Interviewer: The target is the bacterial group 1 truncated hemoglobin GlbN: MVALIALGSHTAFAQGKTEEKQASLYERLGGLAPISVVVSDFIDALVPDAVLNANPAIDAARKRVPAPYLKYHVTALVCQATGGPCQYHGRTMKEAHAHLNITEREWDRMVTIFKEILAKHNVPVKETEELLAIVGSTKADIVVAKSGK

The starting antibody Fv is: VH: EVQLQESGPSLVKPSQTLSLTCSVTGDSVTSDKWSWIRKFPGNKLEYMGYISKLGWTIYHPSLKSRISITRDTSKNQYYLQLNSVTTEDTATYYCASGQGDVWGAGTTVTVSS VL: DIVLTQSPATLSVTPGDSVSLSCRASQSVINNLHWYQQKSHESPRLLIKYANKLESGIPSRFSGSGSGTDFTLSINSVETEDFGMYFCQQRQYLPITFGGGTKLEIK

A model of the two together, with the target as the first chain:
């Protein structure tokens, strides 16, 4: 499962009221079509990744969840989280990842892939930082505590 | 006023790890982006990367496998670690606020046997 | 990667002359282009942000112009303290890159 969650906001919450003219992150990314291309490439890099698939639960999920289904839900999630018109109807990030035993290692690998895909698509620095903030807000719901070390 | 000061070794042997510290005063290391930038002999500047307010790191792709930028909020410092150095890494290293807004004094690091 | 090409590489002038330094980007950086001065044995100093916004404490003889791919730093009536290296930087796309620099030297 992809480790993105809809907080419904970018860093604009912290900027105060004088920033009212700023376009949403969704608009600044170019809307649904460019977002869907970025998500498609991200999923295409994520699914075959050997580091992630060394986790048995992730590997098993690859056989259960078709890539087109994953692309649809992640696109809807990113669209909503960036201020777009979409509604994400999938499971919560916690529910979707609860059975995957995702550790810091898998999390960091996913983030590395995401950064590479954003750079490939020439996403500007400001929008990259805002997307990373959104992704980072999901970590506590996705990464399991290392209680059995 | 924010001030930055680099510290660390001036000489490092090839294949070793270069470790530098930036001490920040006048601002919190969590309130801004904090960069490492280096200047090679011949006046070529390279933007190495930064750590964001939230702790995300962004690295130059050519350094990605070798670079690490970290911070310590209790000391108000941030750090550069560059693994497996070669003579090509000989440069003056600067820490800087934002993406180059205010710069430290710089520290010259020579990589030589 | 976005390449910033600065020209000329060296510019020799007499104090009092007015000069223009060029920075050309290999693709548009909109207005996210910044100018630095570096004198001998000093750290770089930010002069201009976002193509044309003069930083606090920088003399008004400095100005910047341009957008997209073509940018100019102008110095109106060069002072003796202005000699040194000048660099442009783009912050629009990763990786963040610098130009190769222009050396402003006394004639």
């Amino acid at each position: 499962m992809v480790a993105l969650i809809a907080l419904g906001s970018h860093t604009a919450f912290a900027q105060g009221k004088t920033e009212e003219k700023q376009a949403s992150l969704y608009e600044r990314l170019g809307g649904l079509a460019p977002i869907s291309v970025v998500v498609s490439d991200f999923i295409d890099a994520l699914v075959p990744d050997a580091v992630l698939n060394a986790n048995p639960a992730i590997d098993a999920a690859r056989k259960r969840v078709p890539a087109p289904y994953l692309k649809y839900h992640v696109t809807a999630l990113v669209c909503q989280a960036t201020g777009g018109p979409c509604q994400y109807h999938g499971r919560t990030m916690k529910e979707a990842h609860a059975h995957l035993n995702i550790t810091e290692r898998e999390w960091d690998r996913m983030v590395t892939i995401f950064k590479e895909i954003l750079a490939k698509h020439n996403v500007p620095v400001k929008e990259t930082e805002e997307l990373l903030a959104i992704v980072g807000s999901t970590k506590a719901d996705i990464v399991v505590a290392k209680s059995g070390k | 006023e924010v001030q930055l000061q680099e510290s660390g070794p001036s000489l490092v042997k090839p294949s070793q790890t270069l470790s530098l510290t930036c001490s920040v005063t006048g601002d919190s290391v969590t309130s801004d982006k904090w960069s490492w930038i280096r200047k090679f002999p011949g006046n070529k500047l390279e933007y190495m990367g930064y750590i964001s307010k939230l702790g995300w790191t962004i690295y130059h792709p050519s350094l990605k496998s070798r670079i690490s930028i970290t911070r310590d909020t209790s000391k108000n410092q941030y750090y550069l670690q560059l693994n497996s150095v070669t003579t090509e890494d000989t440069a003056t290293y600067y820490c800087a606020s934002g993406q180059g807004d205010v710069w430290g004094a710089g520290t010259t690091v020579t990589v030589s046997s | 990667d976005i390449v910033l090409t600065q020209s000329p590489a060296t510019l020799s002038v007499t104090p009092g002359d007015s000069v223009s330094l060029s920075c050309r980007a290999s693709q548009s950086v909109i207005n996210n282009l910044h100018w630095y001065q570096q004198k001998s044995h000093e750290s770089p100093r930010l002069l201009i942000k976002y193509a044309n916004k003069l930083e606090s404490g920088i003399p008004s003889r400095f100005s910047g112009s341009g957008s997209g791919t073509d940018f100019t730093l102008s110095i109106n009536s060069v002072e003796t303290e202005d000699f040194g290296m000048y660099f442009c930087q783009q912050r629009q796309y990763l990786p963040i890159t610098f130009g190769g620099g222009t050396k402003l030297e006394i004639k």

Where does it sit?

Designer: On a mostly helical patch around target Val125, Glu129 and Leu132, numbering each chain sequentially. The structures and outcomes here are all computed predictions, with no experimental test behind them.

Interviewer: The first round is heavy-chain Trp56→Phe, in CDR-H2. The tryptophan lies against target Val111, Leu132 and Gly136, and hydrogen-bonds to the Leu132 backbone. What is this likely to do to binding?

Designer: Likely enhance it, so this becomes the template, the best design so far and the base for further changes. Phenylalanine keeps only the packing with target Leu132 and Gly136. The smaller ring may fit more comfortably, though the contacts don't explain the gain.

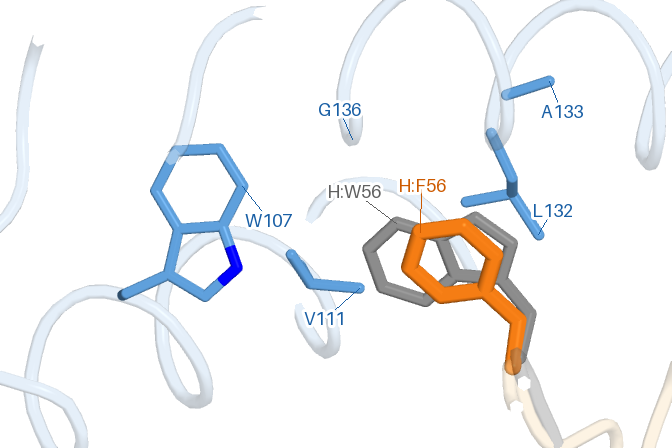
Heavy-chain Trp56→Phe near target Val111, Leu132 and Gly136, with the old side chain gray, the new one orange and target residues blue. These views use one predicted model apiece and draw its polar contacts as dashes; the text follows the consensus of the predictions, so the two can differ.

Interviewer: Heavy-chain Lys33, in CDR-H1, rests against target Glu129 and forms a salt bridge with it. Would Lys33→Arg strengthen the grip?

Designer: No, predicted binding stays roughly where it is, and the template keeps lysine. Arginine preserves the bridge, and heavy-chain Thr57 gains a hydrogen bond to target Lys115. Either positive side chain seems to serve.

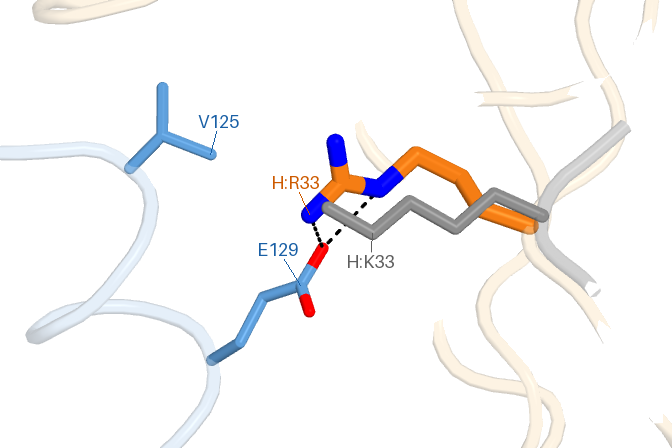
Heavy-chain Lys33→Arg beside target Val125 and Glu129.

Interviewer: Heavy-chain Gln99, in CDR-H3, only grazes target Val125 and Glu129. Before I order Gln99→Phe, does it hurt binding?

Designer: No, it's predicted to help, and it joins the template. The ring settles against target Val125, whose nonpolar side chain probably suits it better than it suits an amide.

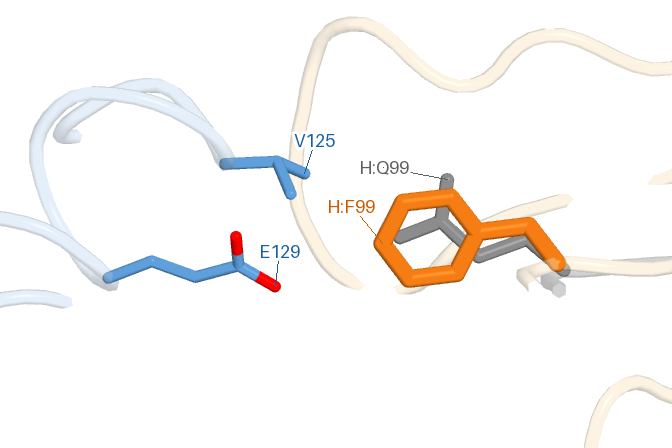
Heavy-chain Gln99→Phe beside target Val125 and Glu129.

Interviewer: With heavy-chain Phe99→Pro replacing that ring on target Val125, would the antibody hold on more firmly?

Designer: No, less firmly in the model, so phenylalanine stays. Proline makes no lasting contact with the target. It presumably lacks the reach, and may also constrain the loop.

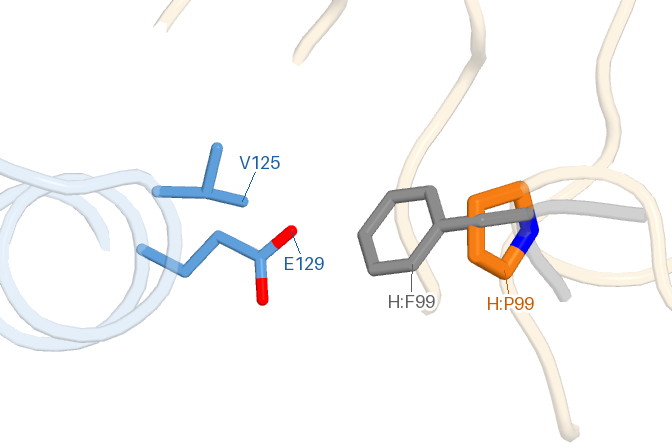
Heavy-chain Phe99→Pro with target Val125 and Glu129.

Interviewer: Heavy-chain Phe99→Tyr adds a hydroxyl to the same ring on target Val125. Is this variant going to bind worse?

Designer: No, it's expected to bind about equally, and the template stands. Tyrosine keeps the packing and adds a hydrogen bond to target Glu129. That bond may only repay the cost of taking the hydroxyl out of water.

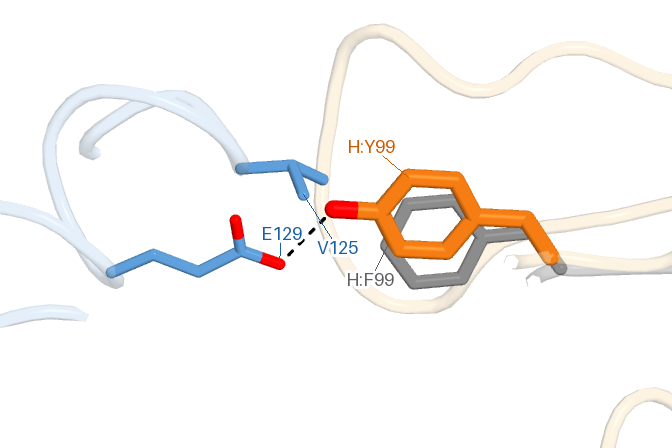
Heavy-chain Phe99→Tyr with target Val125 and Glu129.

Interviewer: Heavy-chain Phe56 leans on target Leu132. What is Phe56→Val likely to do to binding?

Designer: Likely diminish it, so phenylalanine remains. Valine touches target Leu132 and Ala133, but the surrounding contacts shift. Heavy-chain Ser52 gains packing with target Glu129 while heavy-chain Lys33 loses it, heavy-chain Ile58 trades target Lys115 for Leu132, and heavy-chain Leu54 leaves target Ala133. A short, branched side chain apparently can't stand in for the ring.

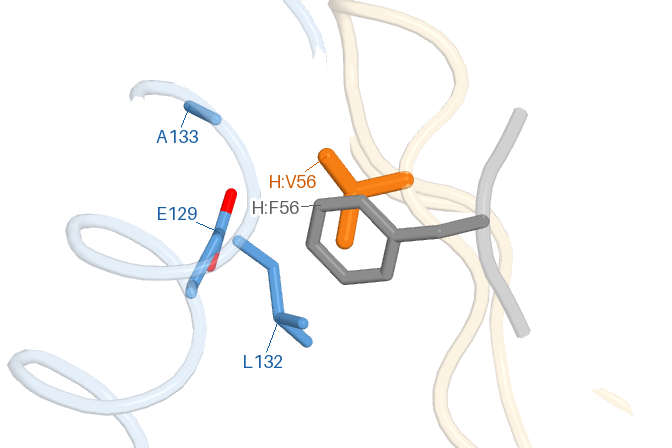
Heavy-chain Phe56→Val near target Glu129, Leu132 and Ala133.

Interviewer: Heavy-chain Leu54, in CDR-H2, sits against target Ala133. Would Leu54→Trp strengthen the grip?

Designer: No, it weakens the predicted grip and is dropped. Tryptophan finds no stable contact, and heavy-chain Lys33 loses its packing with target Glu129. The indole may be too bulky to settle where leucine does.

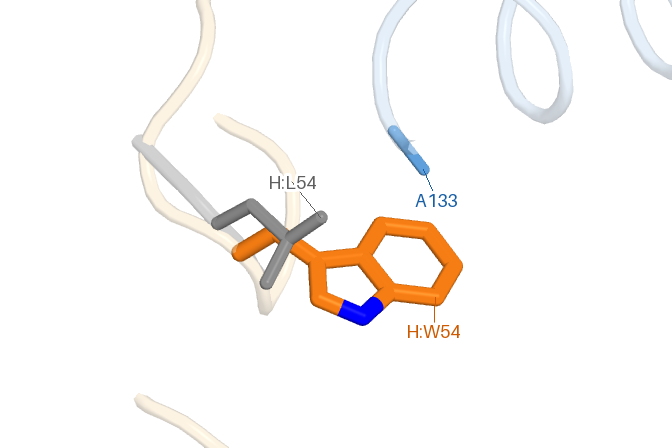
Heavy-chain Leu54→Trp beside target Ala133.

Interviewer: Heavy-chain Tyr50, also in CDR-H2, lies against target Glu129 and hydrogen-bonds to it. Does Tyr50→Asn hurt binding?

Designer: Yes, predicted binding suffers badly, so tyrosine stays. Asparagine has no steady hold on the target, and packing is lost between heavy-chain Lys33 and target Glu129, and between heavy-chain Ile58 and target Lys115. Asparagine can donate hydrogen bonds, but is probably too short to reach the carboxylate.

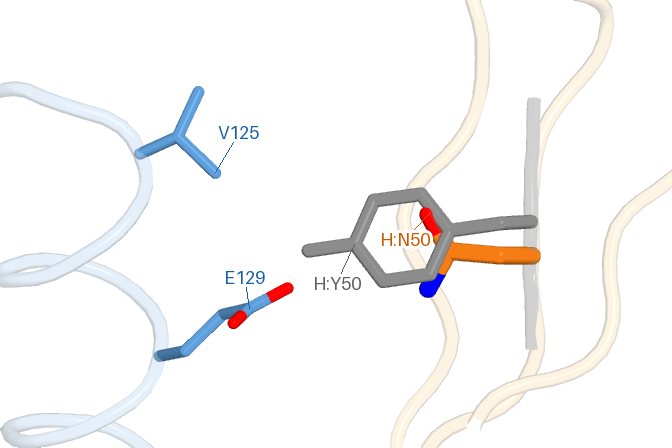
Heavy-chain Tyr50→Asn near target Val125 and Glu129.

Interviewer: With heavy-chain Phe56→Lys replacing the ring on target Leu132, would the antibody hold on more firmly?

Designer: No, far less firmly by prediction, and the template is unchanged. The variant can't be placed reliably on the target, so its contacts are unknown. A charge against this nonpolar patch is plausibly costly.

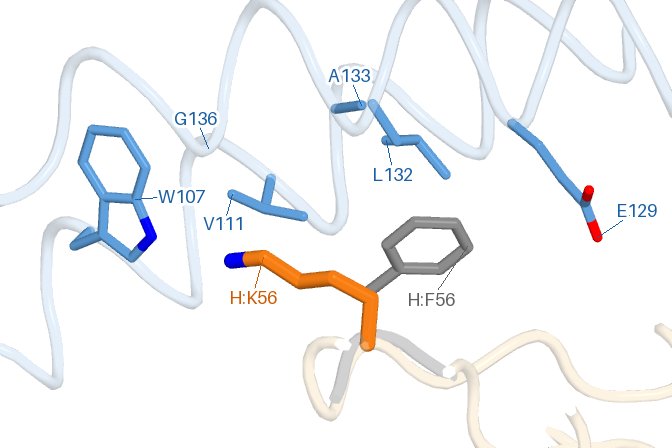
Heavy-chain Phe56→Lys, with the variant laid onto the template's pose, near target Val111, Leu132 and Ala133.

Interviewer: This round pairs heavy-chain Phe56→Met with light-chain Leu94→Lys, in CDR-L3. The old residues touch target Leu132 and Val125, respectively. Is the variant going to bind worse?

Designer: Yes, it's predicted to be much worse, and neither change is kept. No trustworthy pose emerges. Losing the ring could hurt, as could a charge beside target Val125, but the two can't be separated.

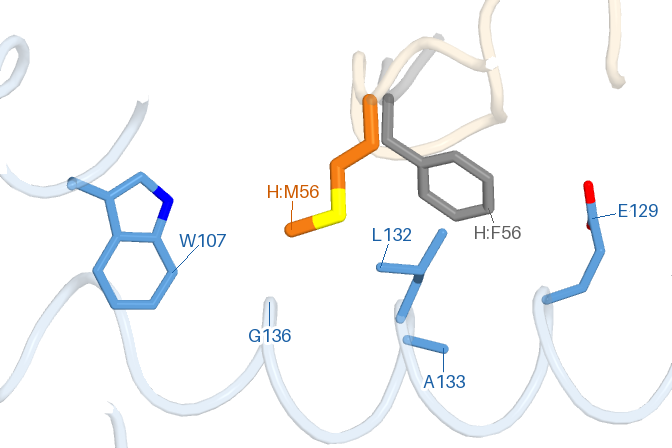
Heavy-chain Phe56→Met near target Leu132, Ala133 and Gly136.

Interviewer: Back to heavy-chain Lys33 and its salt bridge with target Glu129. What is Lys33→Gln likely to do to binding?

Designer: Likely diminish it sharply, so it's discarded. Glutamine only brushes the glutamate and can't form a salt bridge. Since arginine is tolerated, the positive charge seems to be what matters.

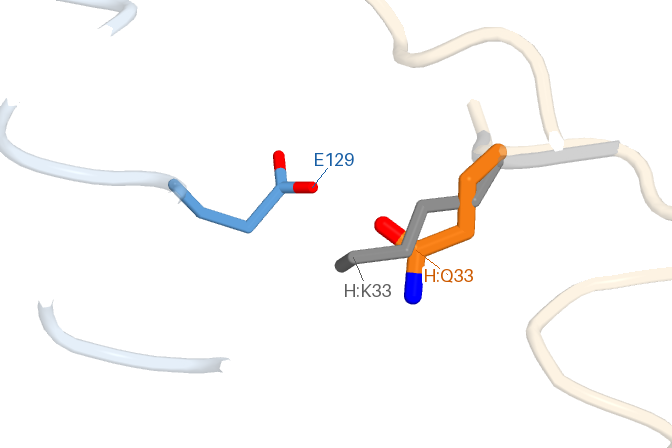
Heavy-chain Lys33→Gln beside target Glu129, with the template laid onto the new pose.

Interviewer: Its neighbour, heavy-chain Asp32, has no consistent contact with the target. Would Asp32→Asn strengthen the grip?

Designer: No, modelled binding stays about level, and aspartate remains. Asparagine doesn't engage the target either, which probably explains the indifference.

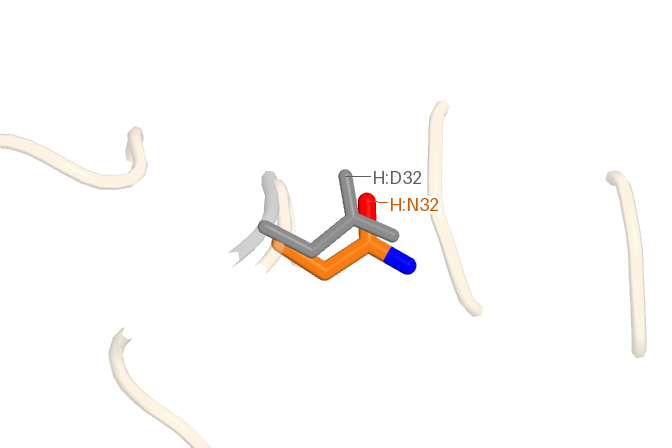
Heavy-chain Asp32→Asn, with no target residue close enough to draw.

Interviewer: Now heavy-chain Lys33→Arg comes with light-chain Leu94→Tyr. The lysine pairs with target Glu129, and the leucine rests on target Val125. Does the combination hurt binding?

Designer: No, it's predicted to help, and both changes enter the template. Arginine keeps the packing and salt bridge, while tyrosine spans target Val125 and Thr128. Arginine alone is neutral on an earlier template, which points toward tyrosine's wider reach, but this round can't rule out a joint effect.

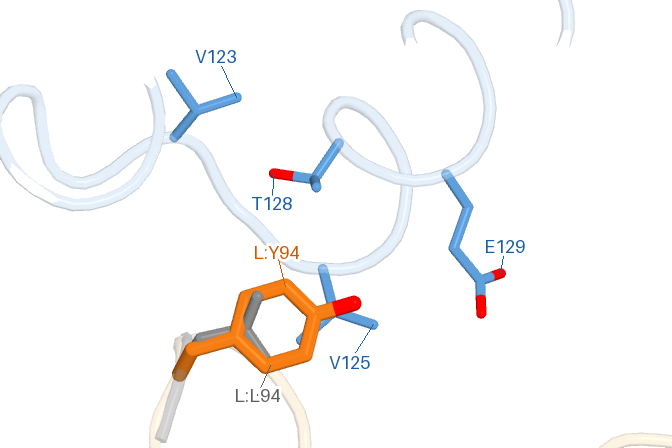
Light-chain Leu94→Tyr near target Val125 and Thr128.

Interviewer: Light-chain Gln92, in CDR-L3, shares a backbone-to-backbone hydrogen bond with target Val125, and light-chain Tyr94 covers target Val125 and Thr128. With Gln92→Met and Tyr94→Gln, would the antibody hold on more firmly?

Designer: No, far less firmly in the model, so both are set aside. Methionine keeps the backbone bond and adds packing with target Pro124. The new glutamine touches target Val125 but misses Thr128. That loss may matter, though the pair alone can't assign blame.

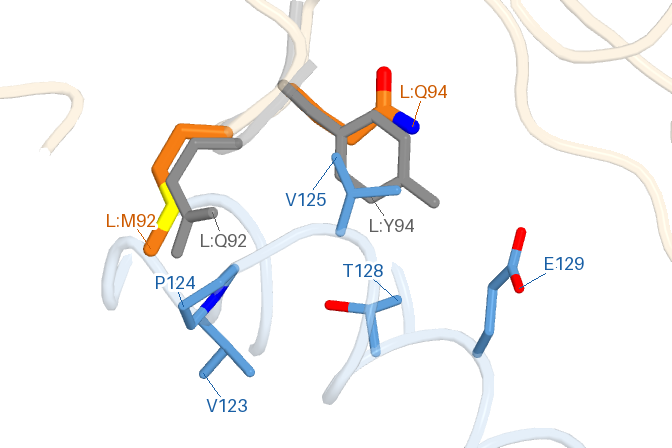
Light-chain Gln92→Met and Tyr94→Gln near target Pro124, Val125 and Thr128.

Interviewer: And light-chain Tyr94→Gln by itself, replacing the ring on target Val125 and Thr128? Is that going to bind worse?

Designer: Yes, predicted binding is far worse, so tyrosine stays. Again only the contact with target Val125 survives, and this change is enough for a large loss without the methionine. Leucine also touches only that valine, so glutamine's polarity probably adds to the cost of missing target Thr128.

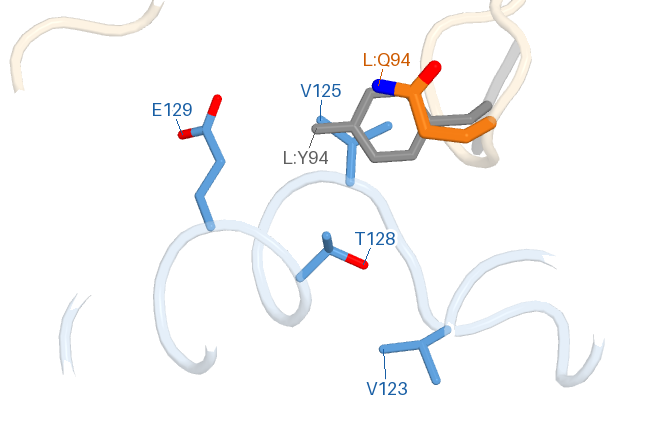
Light-chain Tyr94→Gln near target Val125 and Thr128.

Interviewer: Which design comes out best overall?

Designer: The one carrying heavy-chain Lys33→Arg, Trp56→Phe and Gln99→Phe with light-chain Leu94→Tyr. It's predicted to bind far better than the start, and its interface is modelled with confidence.

Its sequence is: VH: EVQLQESGPSLVKPSQTLSLTCSVTGDSVTSDRWSWIRKFPGNKLEYMGYISKLGFTIYHPSLKSRISITRDTSKNQYYLQLNSVTTEDTATYYCASGFGDVWGAGTTVTVSS VL: DIVLTQSPATLSVTPGDSVSLSCRASQSVINNLHWYQQKSHESPRLLIKYANKLESGIPSRFSGSGSGTDFTLSINSVETEDFGMYFCQQRQYYPITFGGGTKLEIK

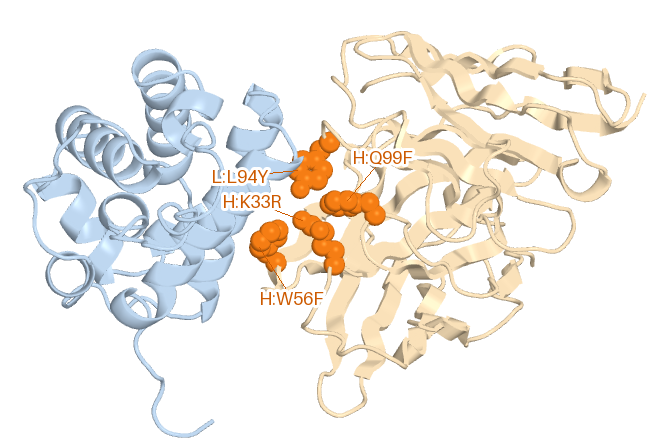
The whole final complex, with the target pale blue, the antibody pale orange and the side chains that differ from the start as orange spheres.

Interviewer: So what does this target want from a binder?

Designer: The predictions favor polar partners for target Glu129: lysine or arginine at heavy-chain 33, and a hydrogen-bonding tyrosine at heavy-chain 50. Around them they favor aromatic packing, with phenylalanine at heavy-chain 56 against target Leu132, phenylalanine or tyrosine at heavy-chain 99 against target Val125, and tyrosine at light-chain 94 across target Val125 and Thr128. Heavy-chain Leu54 covers target Ala133, while the backbones of heavy-chain Thr57 and light-chain Gln92 hydrogen-bond to target Lys115 and Val125, respectively.

The changes predicted to cost most are removing the charge at heavy-chain 33, shortening heavy-chain 50 to asparagine, and putting lysine at heavy-chain 56 or glutamine at light-chain 94. The predictions also disfavor heavy-chain valine at 56, proline at 99 and tryptophan at 54, which suggests that a nonpolar side chain helps only when its size and shape fit.